Mutating a nanobody against a PASTA domain-containing protein

The target, a PASTA domain-containing protein from Sciscionella: MSRFGLRFRETRQVPVPSLLGLTGSEARSRASKEGLRLIEFGEGARVVSQDPMAEIWAPPGAAVTVWLDGLDVDAPPIPEPRSR

The starting nanobody: QVQLVESGGGSVQAGGSLRLSCAASGKTLSEYNVGWFRQAPGKEREGVAALIGSDGSTYYADSVKGRFTVSLDNAKNTVYLQMNSLKPEDTALYYCAAQKLDDTIRMARRYMDYWGQGTQVTVSA

In silico complex, binder last:
């Protein structure tokens, strides 16, 4: 039962994993395994930045935002705008 | 079906503020994740802010964090983007978009179900 910094008596903290270089699917799986929520921005294949950065301690359920960049040949086509 | 209409764009000098509005009809925006996107000339449309309908949490791109704030007025069924400390690089056509609530929150063009027409923001040096 290890604690870092001030003692967190009510909530277990987890270190944010490094998601850099992962695909969106891999990043979602890694965040889920740590009990973190993933928010994805961008159209690309792989994570190029994240916030918070890796090794920052966070409570369960905290969000990690990632930006995806790079060519994603497996992504579905971007839909055309629909008439209203 | 949801219809989205943006307003509030315009021209301001660097350091100025604008508030964009995204009024929705048809469905209640609290049942959706709402994103603000922007597209500068010659660049791809990029997400800049999100509001998660199920819990009201908000998320921002690094380039706007601390300067932009997204909020929802349920009574008016309208999402706002308050933009402070504007910079010339914020110049773009701004869109609001909505996606149905999902366990996966992906703020990218291909995952948005509804789009507004866009409102222009121009920030001069």
């Amino acid at each position: 039962m290890s604690r870092f910094g001030l003692r967190f008596r009510e909530t277990r903290q987890v270190p944010v994993p490094s998601l850099l270089g992962l695909t969106g699917s891999e990043a979602r799986s890694r965040a889920s395994k740590e009990g973190l929520r993933l928010i994805e921005f961008g159209e690309g294949a792989r994570v190029v930045s994240q916030d918070p950065m890796a090794e920052i301690w966070a409570p369960p359920g905290a969000a990690v935002t990632v930006w995806l960049d790079g060519l994603d040949v497996d992504a579905p086509p971007i839909p055309e705008p629909r008439s209203r | 079906q949801v219809q989205l209409v943006e307003s509030g764009g315009g021209s301001v000098q660097a350091g100025g503020s604008l508030r964009l509005s995204c009024a929705a009809s048809g469905k209640t925006l609290s049942e959706y994740n709402v994103g603000w996107f922007r597209q500068a000339p010659g660049k791809e449309r990029e997400g800049v802010a999100a509001l998660i309908g199920s819990d009201g949490s908000t998320y921002y791109a690094d380039s706007v964090k601390g300067r932009f704030t997204v909020s929802l007025d349920n009574a008016k069924n309208t999402v706002y983007l308050q933009m402070n400390s504007l910079k010339p690089e914020d110049t773009a056509l701004y869109y609001c978009a909505a996606q149905k609530l999902d366990d996966t929150i992906r703020m990218a063009r291909r995952y948005m179900d509804y789009w507004g027409q866009g409102t222009q923001v121009t920030v001069s040096a």

The site centered on a target strand running from R37 to F41, with E43 in the loop beyond it, R28 on a helix and W67 on another strand. The binder's CDR3 made backbone hydrogen bonds with target E40, while its CDR2 met target R37, I39 and F41. Numbering is sequential along each chain rather than by an antibody scheme. All structures and binding outcomes here are computer predictions, not measurements. Each trial mutated the best design so far, called the baseline.

Trial 1 combined A50L, D55Q, S57L and Y59I in CDR2. Binder D55 had formed a salt bridge with target R37, and S57 and Y59 had hydrogen-bonded to it. Y59 also lay against target I39, F41 and A63, and A50 grazed target F41. The predicted interface was far less stable, with no reliable pose. Removing three polar partners of one arginine may have been too costly.

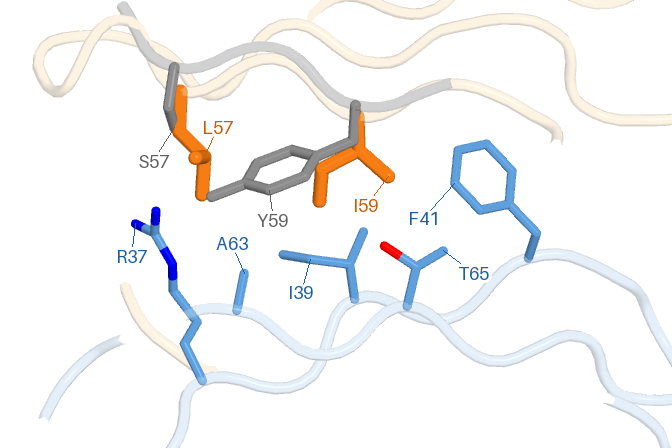
Y59I and S57L overlaid on the baseline pose near target R37, I39 and F41, with old side chains gray, new ones orange and target residues blue. Throughout, dashed lines are the polar contacts of just the one model drawn; only those that persist from model to model count as bonds in the text.

Trial 2 paired Y59F with R110T, replacing an arginine that rested on target P76. The bottom line was essentially unchanged predicted binding, so the baseline stayed. F59 kept the hydrophobic contacts without the hydrogen bond, T110 only brushed target E43, and binder D62 left target W67. Neither the tyrosine hydroxyl nor R110 appeared essential.

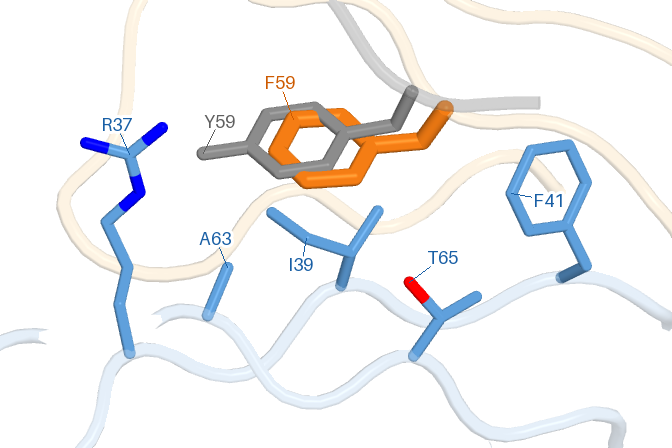
Y59F beside target R37, I39, F41 and A63.

Trial 3 tried R109L and R110Y. Binder R109 had made a backbone hydrogen bond to target E43 and touched target I78. For predicted binding, the pair was strongly detrimental, leaving no dependable pose. Since R110 had been replaceable, suspicion fell on losing R109 near an acidic residue, though the new tyrosine could also have interfered.

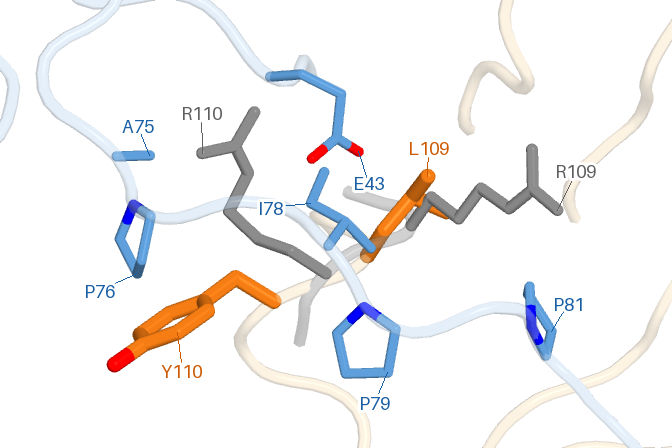
R109L and R110Y near target E43, P76 and I78.

Trial 4 made I105L and M107R. Both original residues bonded backbone to backbone with target E40, with I105 covering target I39 and M107 covering target F41. The modelled interface was much less stable, and its pose uncertain. A charged arginine probably suited the aromatic surface poorly.

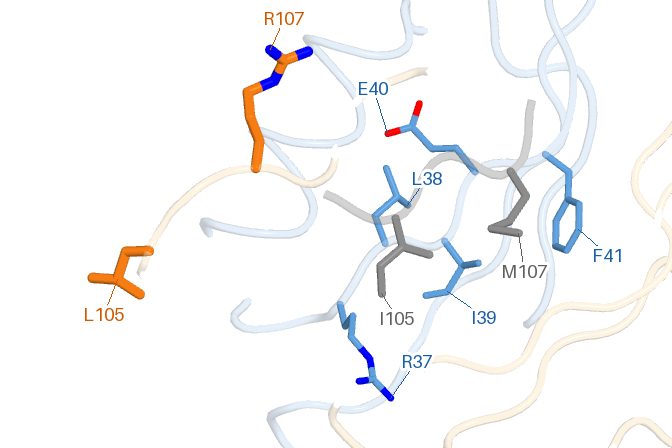
I105L and M107R overlaid on the baseline pose along target R37 to F41.

Trial 5 introduced Y59W, I105L, R109I and R110W, changing both binder residues on target I39 and the arginines near target E43 and P76. Predicted binding came out far poorer, with no convincing placement. Two bulky tryptophans may have been hard to accommodate, and I105L and the loss of R109 had both featured in earlier setbacks.

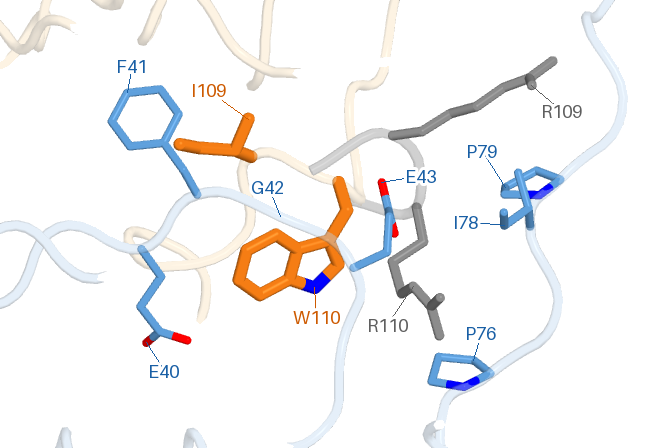
R109I and R110W overlaid on the baseline pose near target E43, P76 and I78.

Trial 6 tested Y59R, I105V, R106V and R110E. Binder R106 had lain against target E40 and the like-charged R28, while the others touched target I39 or P76. The set was predicted to be very harmful to binding, and no clear pose emerged. Y59R would have put positive charge on a hydrophobic patch beside target R37, one possible cause among several.

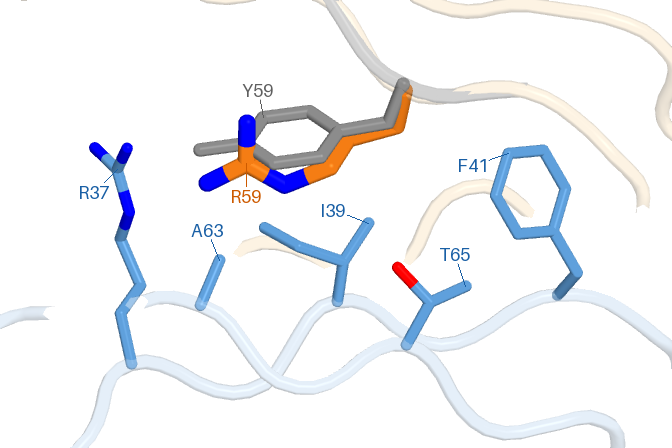
Y59R overlaid on the baseline pose near target R37, I39 and F41.

Trial 7 combined T104Y and Y114F. Binder T104 had touched target R28, and Y114 had barely reached target R84. The interface was predicted to be more stable, and this became the baseline. Y104 stayed on target R28, while F114 made no lasting contact. Binder R106 came off target R28, and R109 gained a salt bridge with target E43. Better charge pairing may have helped, although neither mutation was tested alone.

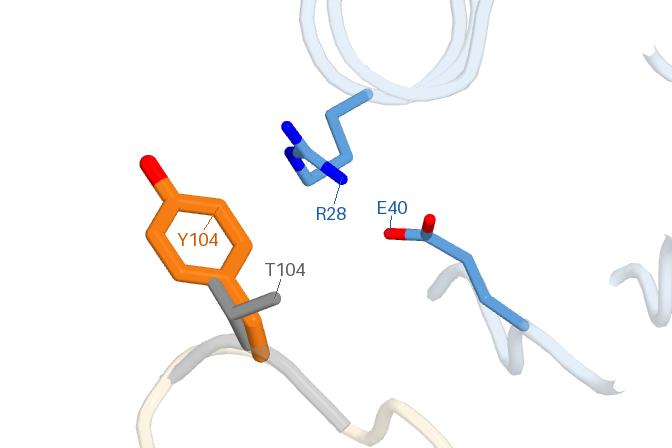
T104Y near target R28 and E40.

Trial 8 made D103F and I105A. Binder D103 had lacked a steady partner, and I105 now touched target R37 as well as I39. The bottom line was poorer predicted binding. F103 reached target L36 and R37, and A105 kept target I39 and the backbone pairing. However, binder R109 lost its salt bridge and R106 returned to target R28, which may have outweighed the added packing.

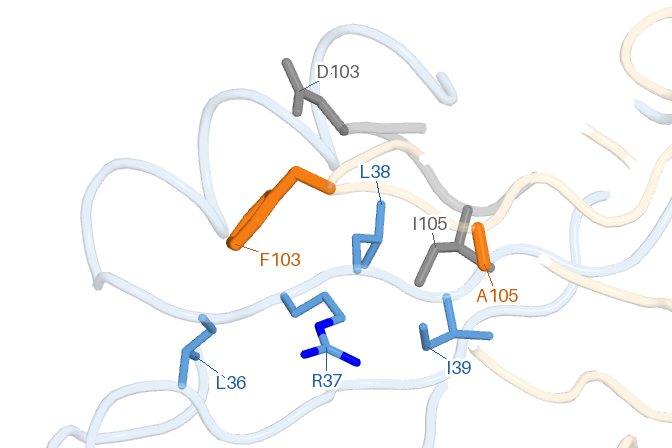
D103F and I105A beside target L36 to I39.

Trial 9 tried I52H, D55E, Y104D and D113E. Binder I52 had grazed target R37, D55 had paired with it, Y104 had rested on target R28, and D113 had no regular partner. For computed binding, these were strongly detrimental, and the pose was unresolved. The old contacts offered no clear explanation, since an aspartate might have been expected to suit target R28.

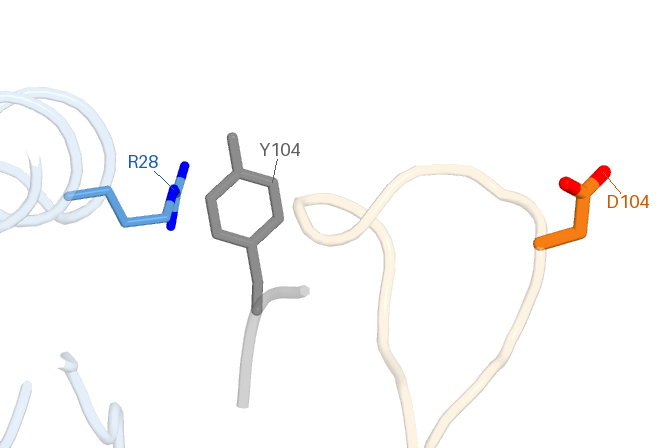
Y104D overlaid on the baseline pose beside target R28.

Trial 10 paired Y59F with R106K. In this baseline, binder Y59 touched target I39 and A63, and R106 touched target E40. The modelled interface was less stable. Both replacements kept those contacts, but the salt bridge from binder R109 to target E43 disappeared again. Y59F had been tolerated earlier, hinting that lysine was an imperfect substitute at 106.

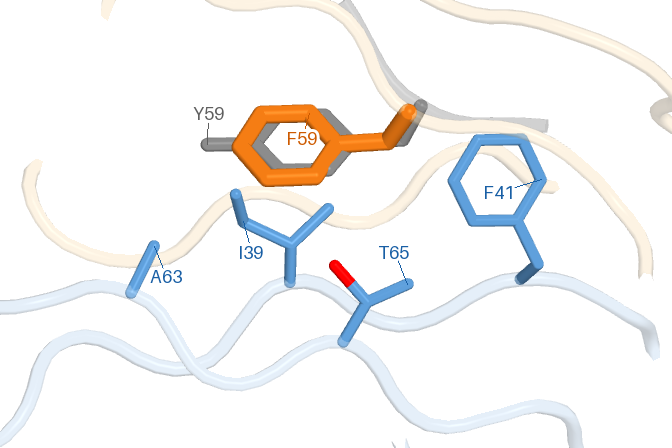
Y59F near target I39, F41 and A63.

Trial 11 introduced S54E, I105F, R106G and A108G. Binder I105 and R106 had lain along the target strand, A108 had skimmed target G42 and E43, and S54 had no steady contact. Predicted binding ended up much poorer, without a trustworthy pose. Two glycines may have loosened CDR3, and phenylalanine may have crowded the strand.

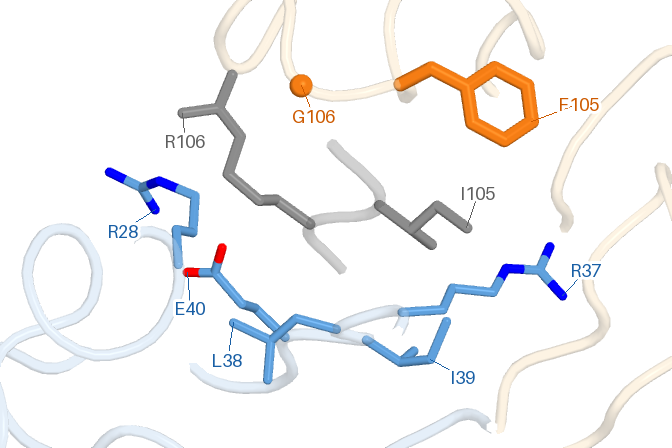
I105F and R106G overlaid on the baseline pose near target R28, I39 and E40.

Trial 12 tested D55A, I105D, A108G and R109Y. Binder D55 and R109 had formed salt bridges with target R37 and E43, I105 had covered target I39, and A108 had sat near target G42. The mutations were predicted to damage binding severely, and no firm pose remained. Removing both bridges while placing a charge against target I39 was a plausible cause.

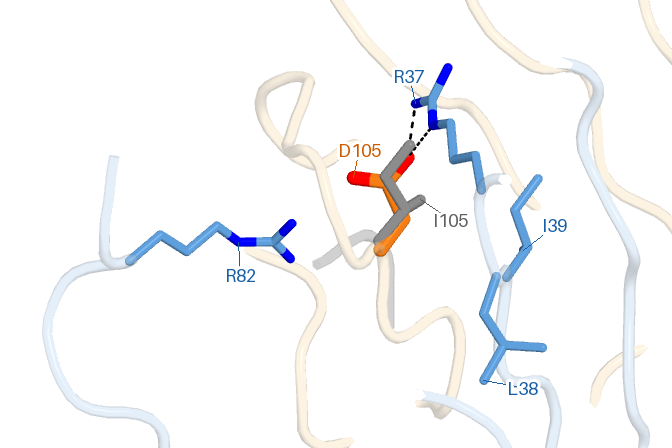
I105D near target R37, L38 and I39.

Trial 13 combined D55K, Y59K, R106T and A108G, at positions facing target R37, I39, E40 and G42, respectively. The computed interface was far less stable, with no settled pose. Lysine at 55 would have turned attraction to target R37 into repulsion, and lysine at 59 probably matched the hydrophobic patch badly.

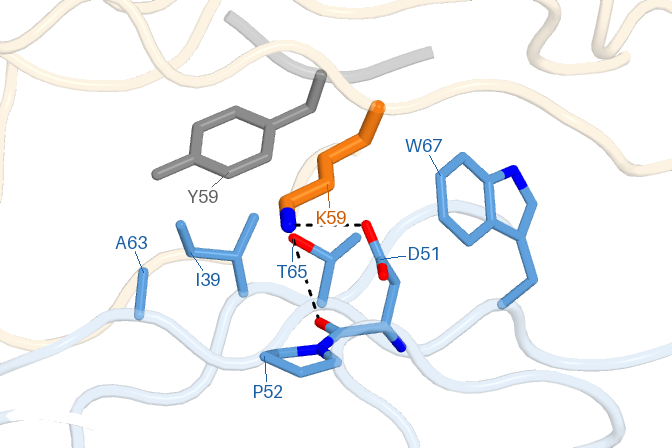
Y59K near target I39, A63, T65 and W67.

Trial 14 made Y59I, Y104N, I105A and M107F. Binder Y59 and I105 had shared target I39, Y104 had touched target R28, and M107 had covered target F41. The bottom line was improved predicted binding, and all four were carried forward. I59 contacted target I39, F41, T65 and W67, and N104 hydrogen-bonded to the backbone of target L38. A105 and F107 extended the backbone pairing to target L38 and G42, with F107 still on target F41.

Nearby, binder I52, Y60 and A61 gained contacts with target I39, W67 and F41, respectively, although binder K65 lost a salt bridge with target D51. Smaller side chains may have let the chains fit together more closely. Y59I and I105A had each appeared in a poorer design, so their value seemed to depend on the accompanying mutations.

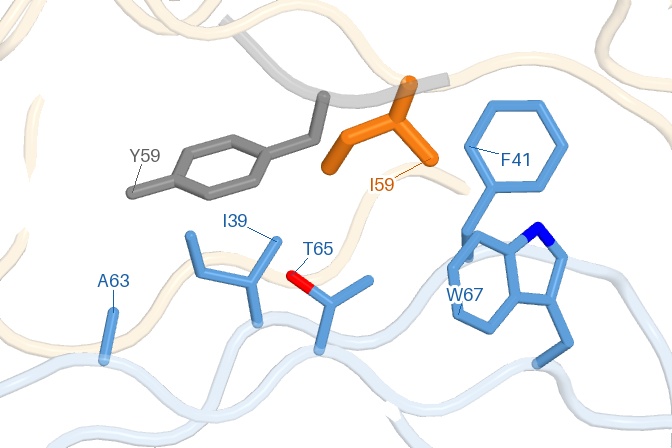
Y59I among target I39, F41, T65 and W67.

Trial 15 tried Q99D, A105E, R106Q and F107L. Binder Q99 had grazed target R82, and the other three had lined the target strand. For predicted binding, the combination was highly detrimental and yielded no credible pose. Glutamate against target I39, together with a smaller cover for target F41, may have disrupted the pairing.

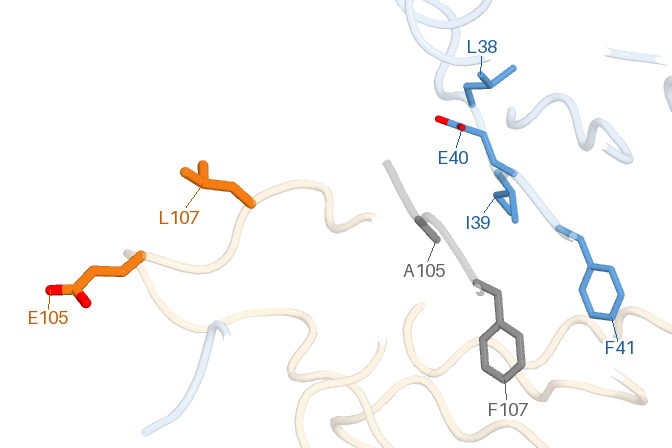
A105E and F107L overlaid on the baseline pose along target L38 to F41.

Trial 16 introduced D55E, L101I, D103F and A108S. Binder D55 and D103 now barely reached target R37, A108 skimmed target G42 and E43, and L101 had no steady partner. The predicted interface was more stable, making this the baseline. The pose shifted, and E55 restored the salt bridge with target R37, perhaps through its longer reach. F103 lay against target L36 and R37, with a backbone hydrogen bond to the latter. S108 hydrogen-bonded to target E43, while I101 made no lasting contact. Securing both ends of the strand may explain the gain, though no mutation was isolated.

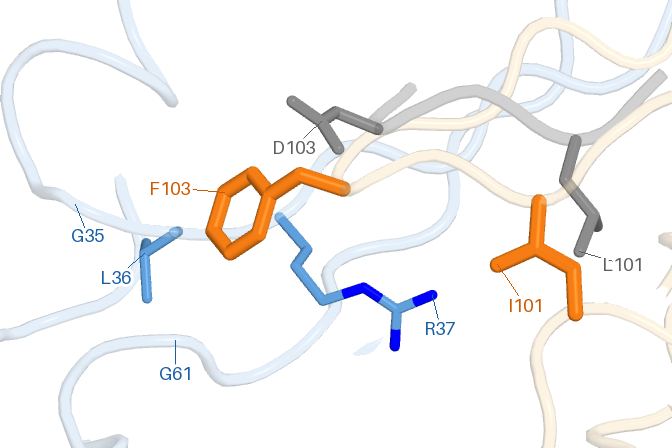
D103F and L101I near target G35, L36 and R37.

Trial 17 tested E55D, I59P, R106Y and R109N. Binder E55, R106 and R109 had formed salt bridges with target R37, E40 and E43, and I59 had covered the hydrophobic patch. Predicted binding proved far poorer, with no reliable pose. Two bridging charges were removed and the third side chain shortened, and proline may have distorted the binder backbone.

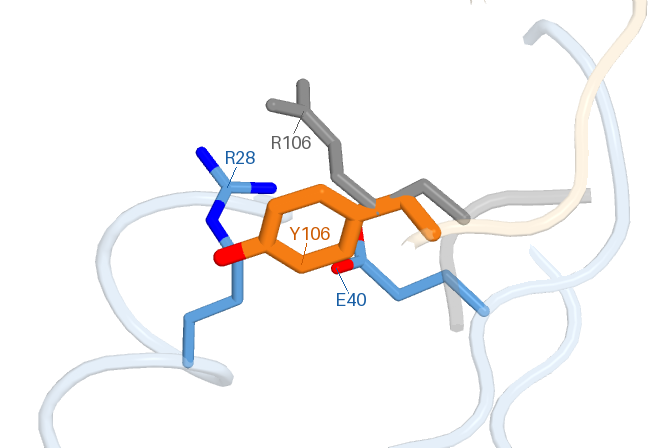
R106Y overlaid on the baseline pose near target R28 and E40.

Trial 18 paired N104H with S108D. Binder N104 had hydrogen-bonded to the backbone of target L38, and S108 to target E43. For modelled binding, the pair was detrimental. H104 kept its bond and added another to target S32, but D108 pressed a negative charge against target E43. That repulsion was the likelier cause.

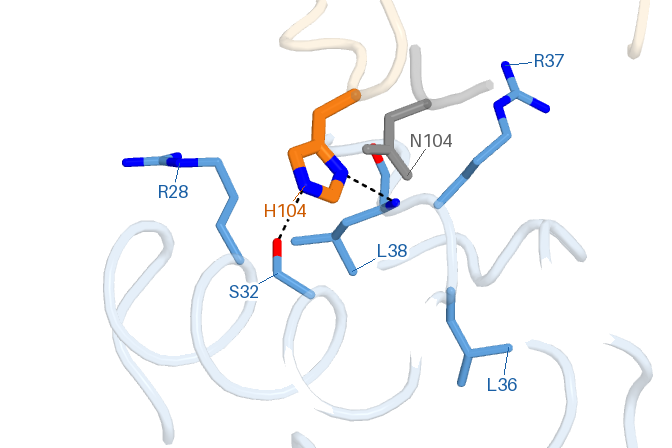
N104H near target S32, R37 and L38.

Trial 19 made I59F, F103Y, S108D and R109L. Binder I59 had sat on the hydrophobic patch, F103 on target L36 and R37, and both S108 and R109 on target E43. The predicted interface was much less stable, and its pose undetermined. Target E43 lost its positive partner and gained a negative neighbor, which probably contributed.

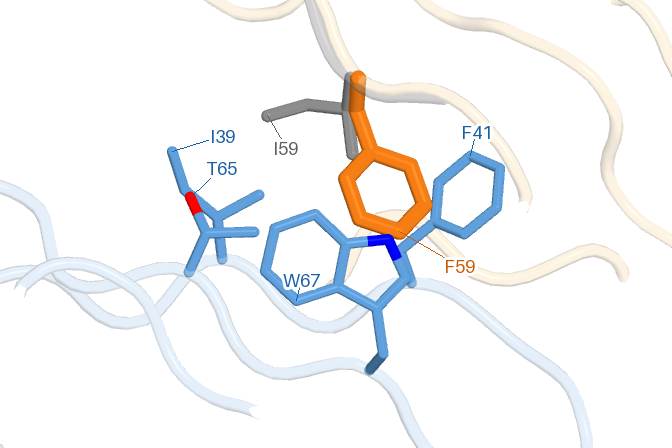
I59F overlaid on the baseline pose near target I39, F41, T65 and W67.

The best design came from trial 16, with a confidently modelled interface and far better predicted binding than the start. It carried D55E, Y59I, L101I, D103F, T104N, I105A, M107F, A108S and Y114F.

Its sequence: QVQLVESGGGSVQAGGSLRLSCAASGKTLSEYNVGWFRQAPGKEREGVAALIGSEGSTIYADSVKGRFTVSLDNAKNTVYLQMNSLKPEDTALYYCAAQKIDFNARFSRRYMDFWGQGTQVTVSA

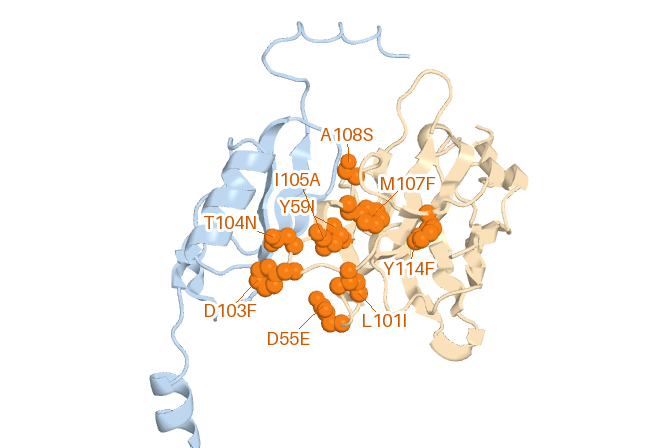
The final complex, with the target pale blue, the binder pale orange and side chains that differ from the start as orange spheres.

Against this target, the predictions favor a CDR3 that pairs backbone to backbone with target L38, E40 and G42, with a small alanine at binder 105 and an asparagine at 104 adding a hydrogen bond. They favor hydrophobic cover, with isoleucine at binder 59 over target I39, F41, T65 and W67, phenylalanine at 107 on target F41, and phenylalanine at 103 on target L36 and R37. Around that core they favor complementary polar groups: glutamate at binder 55 for target R37, arginine at 106 for target E40, and serine at 108 and arginine at 109 for target E43.

They disfavor charges at binder 59, 105 or 107, glycine or aspartate at 108, and any replacement tried for R106 or R109. Because mutations always came in groups, and several appeared in both better and poorer designs, these preferences are best supported as a combination.